The binder in this tutorial covers a patch where a helix lies beside exposed β-strands, on a Nudix hydrolase domain-containing protein from Herpetosiphon. Every structure and binding outcome described here comes from computational prediction, not from measurement.

The target sequence, possibly one domain of the full protein, is: MQQIPRHIVTVAGGVFNQAGEILLLQSPRGGWEFPGGQVEVGESLPKALAREIFEETGVYATIERLVGVSSNLALGSVNLDFRCLYQAGQLTTSAESLAVEWIEPSQAFNVVQRPAIRARLQTMLNPCPSVSYRAYSVASRELGAAYELHTEHNF

The starting design, a 68-residue minibinder, is: RREYREENVIPAPLLGSGEYLFFVRFPDGSIELLDEEEFRKAYEEQYGEEEYREVLERLKERFARERR

Predicted structure:
Amino acid sequence: MQQIPRHIVTVAGGVFNQAGEILLLQSPRGGWEFPGGQVEVGESLPKALAREIFEETGVYATIERLVGVSSNLALGSVNLDFRCLYQAGQLTTSAESLAVEWIEPSQAFNVVQRPAIRARLQTMLNPCPSVSYRAYSVASRELGAAYELHTEHNF
Amino acid sequence: RREYREENVIPAPLLGSGEYLFFVRFPDGSIELLDEEEFRKAYEEQYGEEEYREVLERLKERFARERR
């Protein structure tokens, strides 16, 4: 039987304010992470990203550029990371967030615990001129899930 | 009924491409996210093509001033 490969496409944003703080949210089971989520069928990447950031945090963000692409081989997902700039809005929580905060870059590594998210945080804070790529395996988005990095390079 | 008023539009461009996304706030508290083509169609339907060109210019100027 012929099978069409199916991947979940996700987008996430590192949103920075004028003070240089990054917007993070605390998920119920996965700890602190970037706002983002799944791209819906028929939805462009920029629209998905802007929608998810607003829905989860109350922030209207301007999208600056793509900084990273990741393959999670265990979950069959492709994630695209963008740097974004705060434009407007008041921080609010949603059903998907226990807390939403502006975090100083120097403190962001203290609060972000999942290894895959920490790797992407490094890229958000210090992006290369091109796009960073990682392939890794992590079987769930919960804290404590085992993480295995397979490859990492910049395009 | 939905009315696309300029004061309720927040432009959110995709930098580097020149393309814009628009958040439109309505009196009932709802928010609609439109790409540039969707916003153009909705705005032109209510106000006409010339009004769309003018509002787009003003929204882009507002964004540039706020980012300055």
């Amino acid at each position: 039987m012929q099978q069409i490969p199916r991947h979940i496409v996700t987008v996430a944003g590192g949103v920075f304010n004028q003070a240089g703080e990054i917007l993070l949210l605390q998920s119920p089971r996965g700890g602190w992470e970037f706002p983002g989520g799944q791209v819906e069928v028929g939805e462009s990447l920029p629209k998905a990203l802007a929608r998810e950031i607003f829905e989860e945090t109350g922030v209207y963000a301007t999208i600056e550029r793509l900084v990273g692409v990741s393959s999670n081989l265990a979950l069959g997902s492709v994630n695209l990371d963008f740097r974004c700039l705060y434009q407007a809005g008041q921080l609010t929580t949603s059903a998907e967030s226990l807390a939403v905060e502006w975090i100083e870059p120097s403190q962001a590594f203290n609060v972000v615990q999942r290894p895959a998210i920490r790797a992407r945080l490094q890229t958000m804070l210090n992006p290369c001129p091109s796009v960073s790529y990682r392939a890794y395996s992590v079987a769930s988005r919960e804290l404590g899930a085992a993480y295995e990095l397979h490859t990492e390079h910049n395009f | 009924r939905r009315e696309y008023r300029e004061e309720n539009v927040i432009p959110a461009p995709l930098l580097g491409s020149g393309e814009y996304l628009f958040f439109v706030r309505f009196p009932d508290g709802s928010i609609e996210l439109l790409d540039e083509e969707e916003f153009r169609k909705a705005y032109e339907e209510q106000y006409g093509e010339e009004e769309y060109r003018e509002v787009l210019e003003r929204l882009k100027e507002r964004f540039a001033r706020e980012r300055r």

The binder's first strand runs along the target strand bearing Y60, T62 and I63. Its second and third strands face P46, K47, A50, R51 and F54 on the target helix, while its second helix reaches target Q87. Each mutant is made from the best design so far.

Is it correct to say that the P13Q mutant outperforms the starting design in predicted binding? Yes, it does, and P13Q is carried forward. In the binder's first strand, proline rests against target T62 and pairs its backbone with target I63. Glutamine keeps that pairing and adds a backbone hydrogen bond to T62, plausibly because it has the backbone NH that proline lacks.

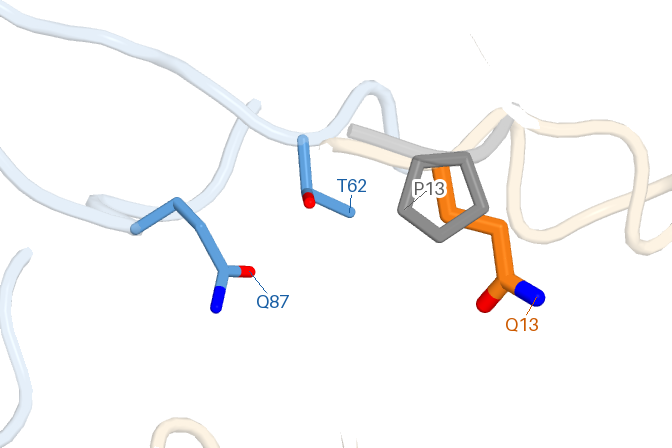
P13Q beside target T62 and Q87, with the old side chain gray, the new one orange and target residues blue. Throughout, dashed lines are the polar contacts of just the one model drawn; the text counts only contacts that most of the models share.

Would P11V hurt the binder's modelled grip on the target? Yes, severely: no reliable complex is predicted. This first-strand proline only grazes target Q87, so contacts do not explain the loss. Its rigid ring may help shape the strand.

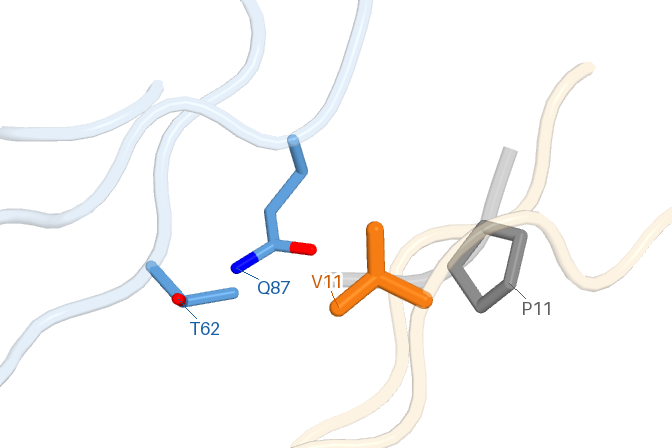
P11V near target T62 and Q87.

How does L15Q stack up against the best design so far? Far behind it in predicted binding, with no convincing placement on the target. The leucine, in the loop after the first strand, lies against target T62 and E64 and pairs its backbone with target I63. A polar amide probably substitutes poorly for that hydrophobic cover.

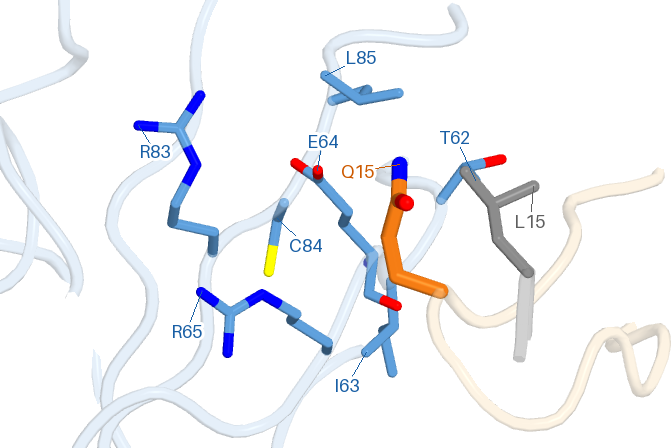
L15Q overlaid on the earlier pose, near target T62, I63, E64 and L85.

Is L14I/G16R/F23I/L33D deleterious to predicted binding? Yes, strongly, and the pose becomes uncertain. Beforehand, binder L14 contacts target P46 and I63, G16 skims target E64, F23 meets target A50 and Y60, and L33 lies on target K47, A50 and R51. Removing a ring and charging a hydrophobic position could both be costly, but the four mutations cannot be judged separately.

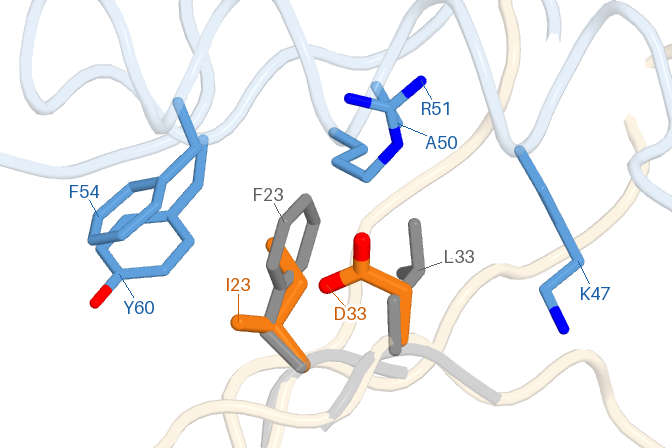
L33D and F23I overlaid on the earlier pose, near target K47, A50, R51, F54 and Y60.

Is the F23Y mutant worse at binding in the model? No, it is better, and F23Y is kept. The second-strand ring still sits against target A50 and Y60, and its new hydroxyl bonds to the backbone of target A61, a likely source of the gain. Elsewhere, binder R25 meets target Y60 and binder E66 hydrogen-bonds to target Q87, while binder L21 eases off target P46.

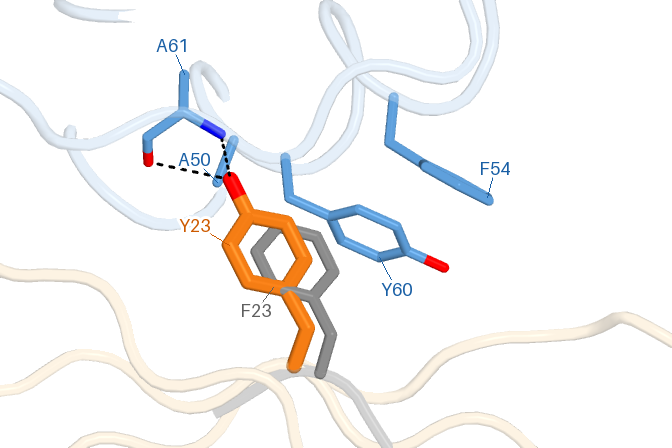
F23Y among target A50, F54, Y60 and A61.

Should A12S/L21Q/L33Q/D35Y be avoided? As a set, yes: predicted binding drops sharply, leaving no dependable pose. Binder A12, L21 and D35 make only light contacts, whereas L33 lies firmly on target A50 and R51. Making both leucines polar may spoil the face presented to the target helix, though no mutation is isolated.

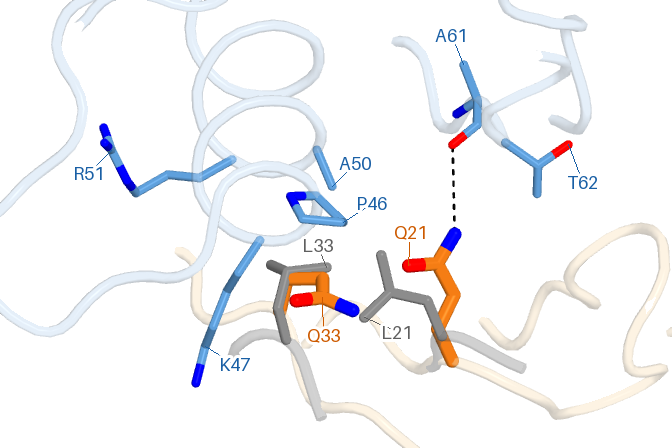
L33Q and L21Q near target P46, K47, A50 and R51.

Is it correct that I10L beats the best design so far? No, it is predicted to bind far worse, without a settled pose. Binder I10 leans on target Y60 from the first strand. Leucine is similarly greasy, so the cause may be shape: it lacks the branch at the β-carbon that suits strands.

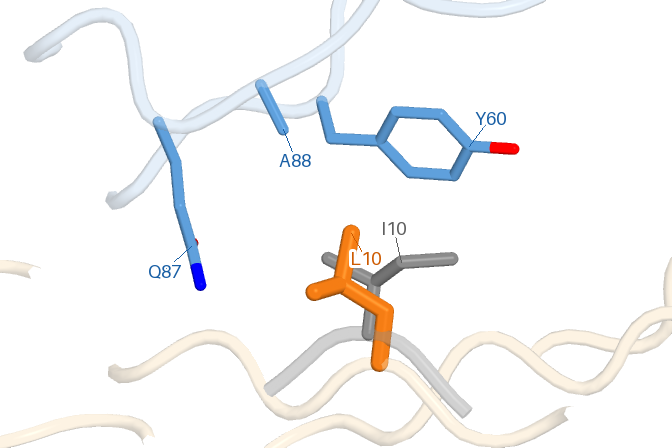
I10L near target Y60, Q87 and A88.

Would Y23V loosen the predicted grip? Yes, greatly, and the model cannot place the binder reliably. Valine is probably too short to fill the space by target A50 and Y60, and it has no hydroxyl to offer the backbone of target A61.

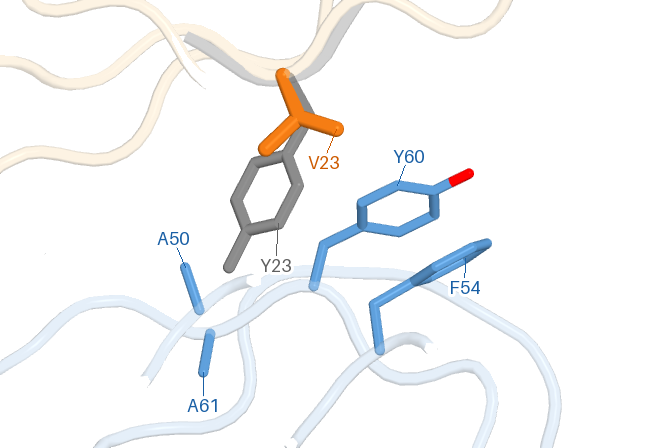
Y23V overlaid on the earlier pose, near target A50, F54, Y60 and A61.

How does R67D compare on predicted binding? It falls far behind. From the binder's second helix, arginine lies across target L85 and Q87. Aspartate merely brushes target Q18, and binder E66 loses its hydrogen bond to Q87. The arginine's long carbon stem seems to provide packing that a short acid cannot.

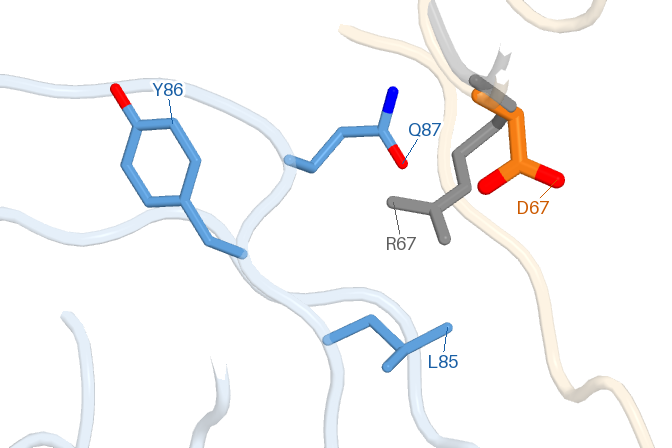
R67D near target L85, Y86 and Q87.

Is I10V deleterious in the model? No, it is about neutral, and the best design so far keeps I10. Valine still contacts target Y60. It shares isoleucine's β-branch, which supports the idea that shape is where leucine falls short.

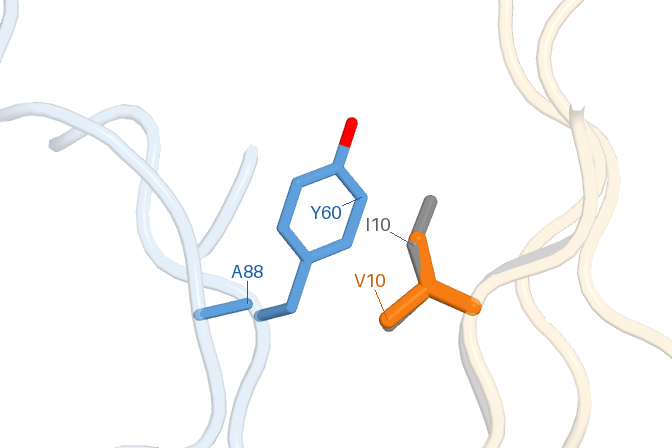
I10V beside target Y60 and A88.

Is I10W/A12I/F63S/R68H worse at binding, by prediction? Yes, much worse, despite several new contacts. Binder W10 stays on target Y60, and I12 presses against target Y60, A61 and I63. Binder S63 trades packing on target Q87 for a hydrogen bond, and the terminal H68 makes a backbone hydrogen bond to target Q18. However, binder Q13 and Y23 lose their bonds to target T62 and A61, respectively. Extra bulk on the first strand may disturb the fit, although the blame cannot be assigned.

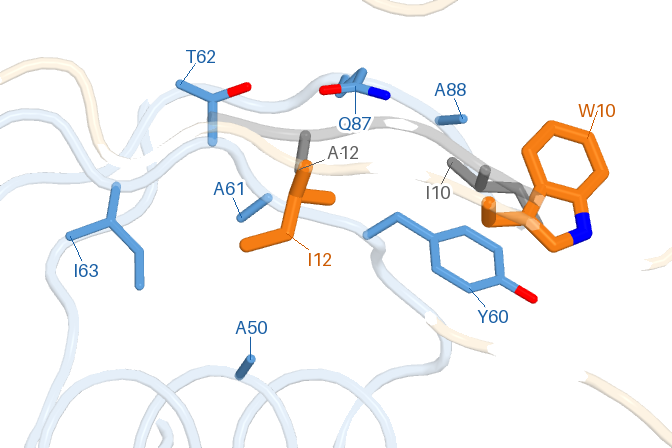
A12I and I10W near target Y60, A61, T62 and I63.

Should L15I be avoided? Yes, predicted binding drops. Isoleucine keeps leucine's contacts with target T62 and E64 and the backbone pairing with target I63, so these offer no explanation. Taken with L15Q, the result suggests that this loop position favors leucine's shape as well as its hydrophobicity.

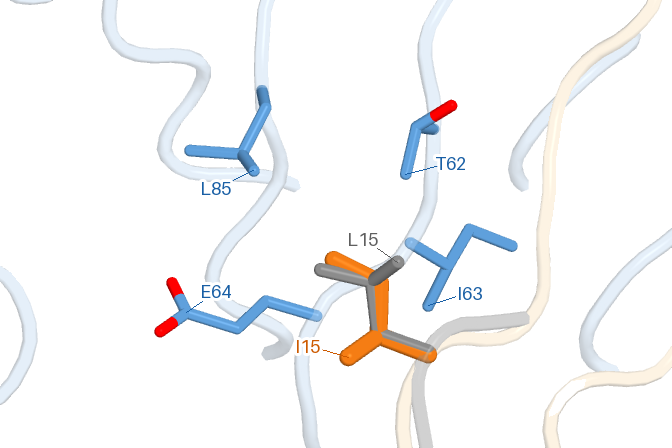
L15I beside target T62, I63, E64 and L85.

Is it correct that Q13R/L21G/Y23E/E38M outperforms the best design so far? No, it underperforms badly in the prediction and finds no trustworthy pose. The mutant replaces binder Q13 in the paired strand, strips the side chain from L21 and swaps the Y23 ring for an acid. It also removes the salt bridge between E38, on the binder's first helix, and target K47. Any of these could contribute.

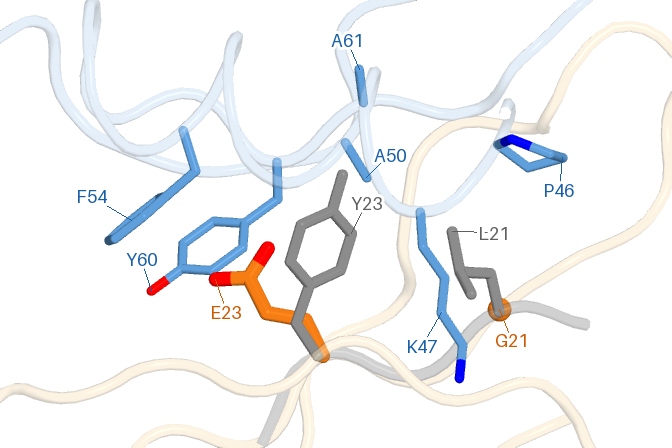
Y23E and L21G overlaid on the earlier pose, near target P46, K47, A50 and Y60.

Would I10L/L14F/F63L/E66H hurt the computed grip? Yes, heavily, with no credible complex. I10L does that on its own, so we learn little about enlarging binder L14 against target P46 and I63, or about altering binder F63 and E66 beside target Q87.

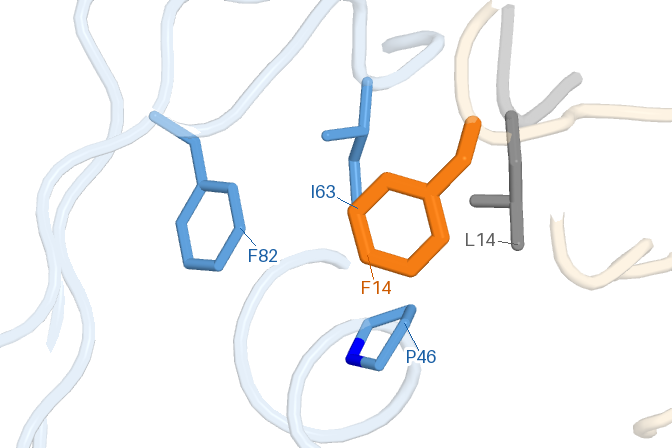
L14F near target P46, I63 and F82.

How does A12S/L14I/F63Y/R67M stack up in predicted binding? It comes out ahead, and all four mutations are carried forward. Where alanine hardly reached the target, binder S12 hydrogen-bonds to target Q87 and the backbone of target A61. Binder I14 preserves the packing on target P46 and I63. Binder Y63 stays on Q87 and adds a hydrogen bond to target T62, while M67 covers target L85 and Q87, as arginine did, plus T62.

The backbone bonds shift too: binder P11 gains one to target Q87 and G16 pairs with target E64, while Q13 loses both of its own. The credit belongs to the set. Both A12S and L14I appeared in poorer mutants earlier, so a losing combination need not condemn each member.

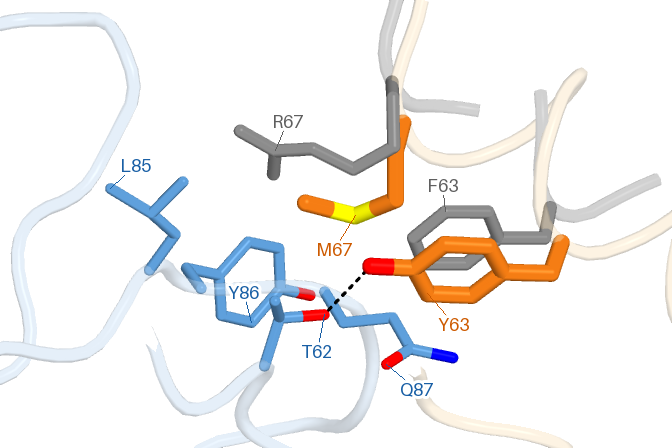
R67M and F63Y near target T62, L85, Y86 and Q87.

Is Y63F deleterious to modelled binding? No, it is roughly neutral, and the binder keeps Y63. Phenylalanine packs against target T62 and Q87 without the hydrogen bond, and binder S12 now bonds to T62 instead. The hydroxyl therefore seems dispensable and is unlikely to explain the preceding gain alone.

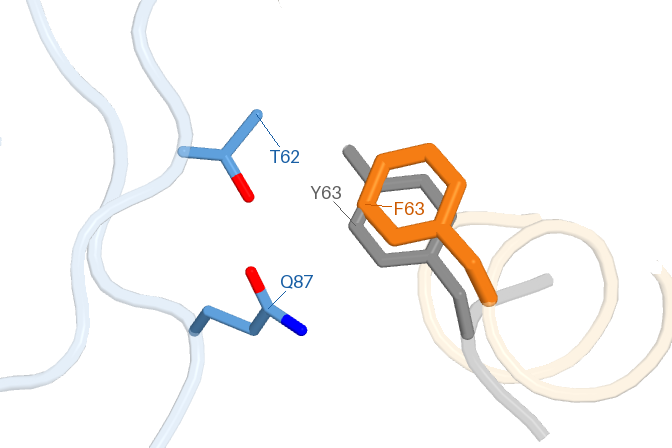
Y63F beside target T62 and Q87.

Is I14M/L15I/R25K/E66K predicted to bind worse? Yes, far worse. Binder M14 and I15 keep their predecessors' contacts, and position 25 still only skims target Y60, but K66 gives up the hydrogen bond to target Q87. Binder G16 and Y23 lose their bonds to the target backbone, and M67 leaves target L85. L15I, unfavorable by itself earlier, may account for part of the decline.

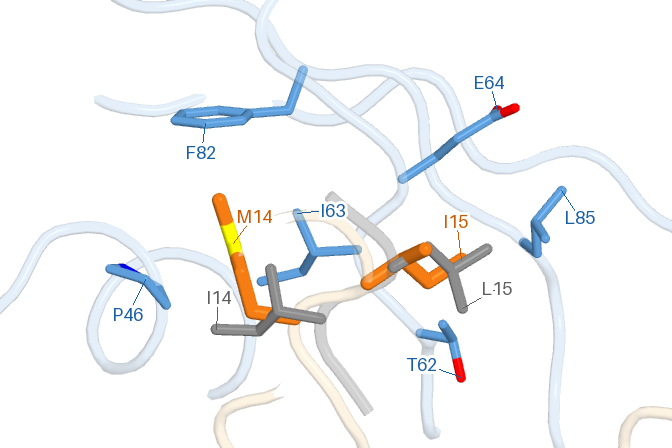
L15I and I14M near target P46, T62, I63 and E64.

Should S12L be avoided? Yes, predicted binding falls steeply. Leucine gains packing on target Y60 but forfeits serine's hydrogen bonds to target A61 and Q87. Binder Y23 switches its bond from A61 to the backbone of target A50, and binder G16 unpairs from target E64. This spot appears to suit a small side chain, with bulk displacing its neighbors.

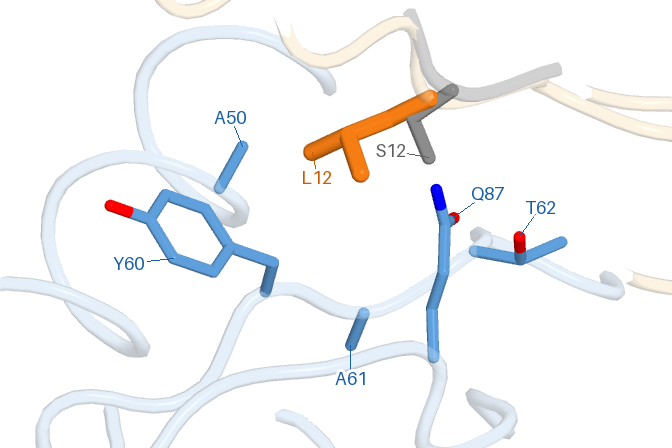
S12L near target Y60, A61, T62 and Q87.

Is it correct that L33Y outperforms the best design so far? No, predicted binding is on par, and L33 stays. From the third strand, tyrosine covers target K47, A50 and R51 just as leucine does. Binder Q13 regains its backbone pairing while G16 loses its own, and L21 and M67 give up some packing. The site seems to accept a ring without rewarding it.

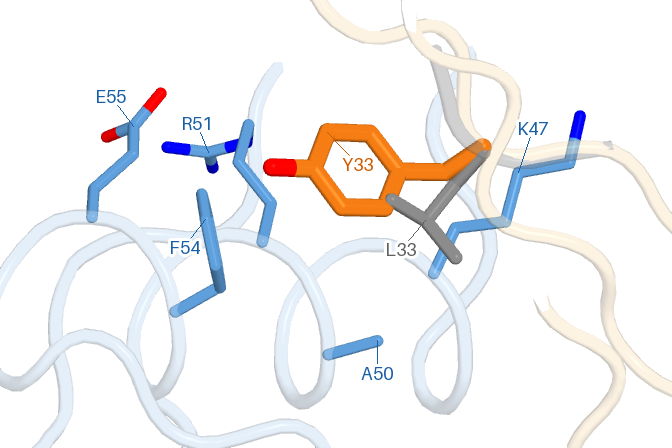
L33Y near target K47, A50, R51 and F54.

The best design overall carries A12S/P13Q/L14I/F23Y/F63Y/R67M. It has a confidently modelled interface and is predicted to bind far better than the starting design.

Its sequence is: RREYREENVIPSQILGSGEYLFYVRFPDGSIELLDEEEFRKAYEEQYGEEEYREVLERLKERYAREMR

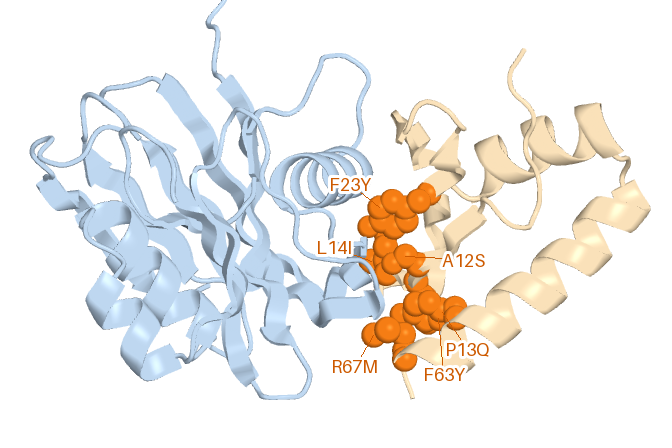
The whole final complex, with the target pale blue, the binder pale orange and side chains that differ from the start as orange spheres.

For this target, the predictions favor a binder strand and loop that bond to the exposed backbone from target A61 to E64. Along that stretch of the binder, they favor β-branched isoleucine or valine at 10, proline at 11, a small residue such as serine at 12, glutamine over proline at 13, leucine or isoleucine at 14, and leucine at 15.

Toward the target helix, they favor tyrosine at binder position 23, which packs against target A50 and Y60 while bonding to A61. Leucine or tyrosine serves at 33. The best design also keeps I31 on target F54 and the salt bridge from E38 to target K47, though neither is tested alone. Over target T62, L85 and Q87, the favored arrangement has an aromatic ring at binder 63, glutamate at 66 and a long side chain such as methionine at 67.

The substitutions the predictions disfavor are leucine at binder 10 or 12, valine at 11 or 23, glutamine or isoleucine at 15, and aspartate at 67.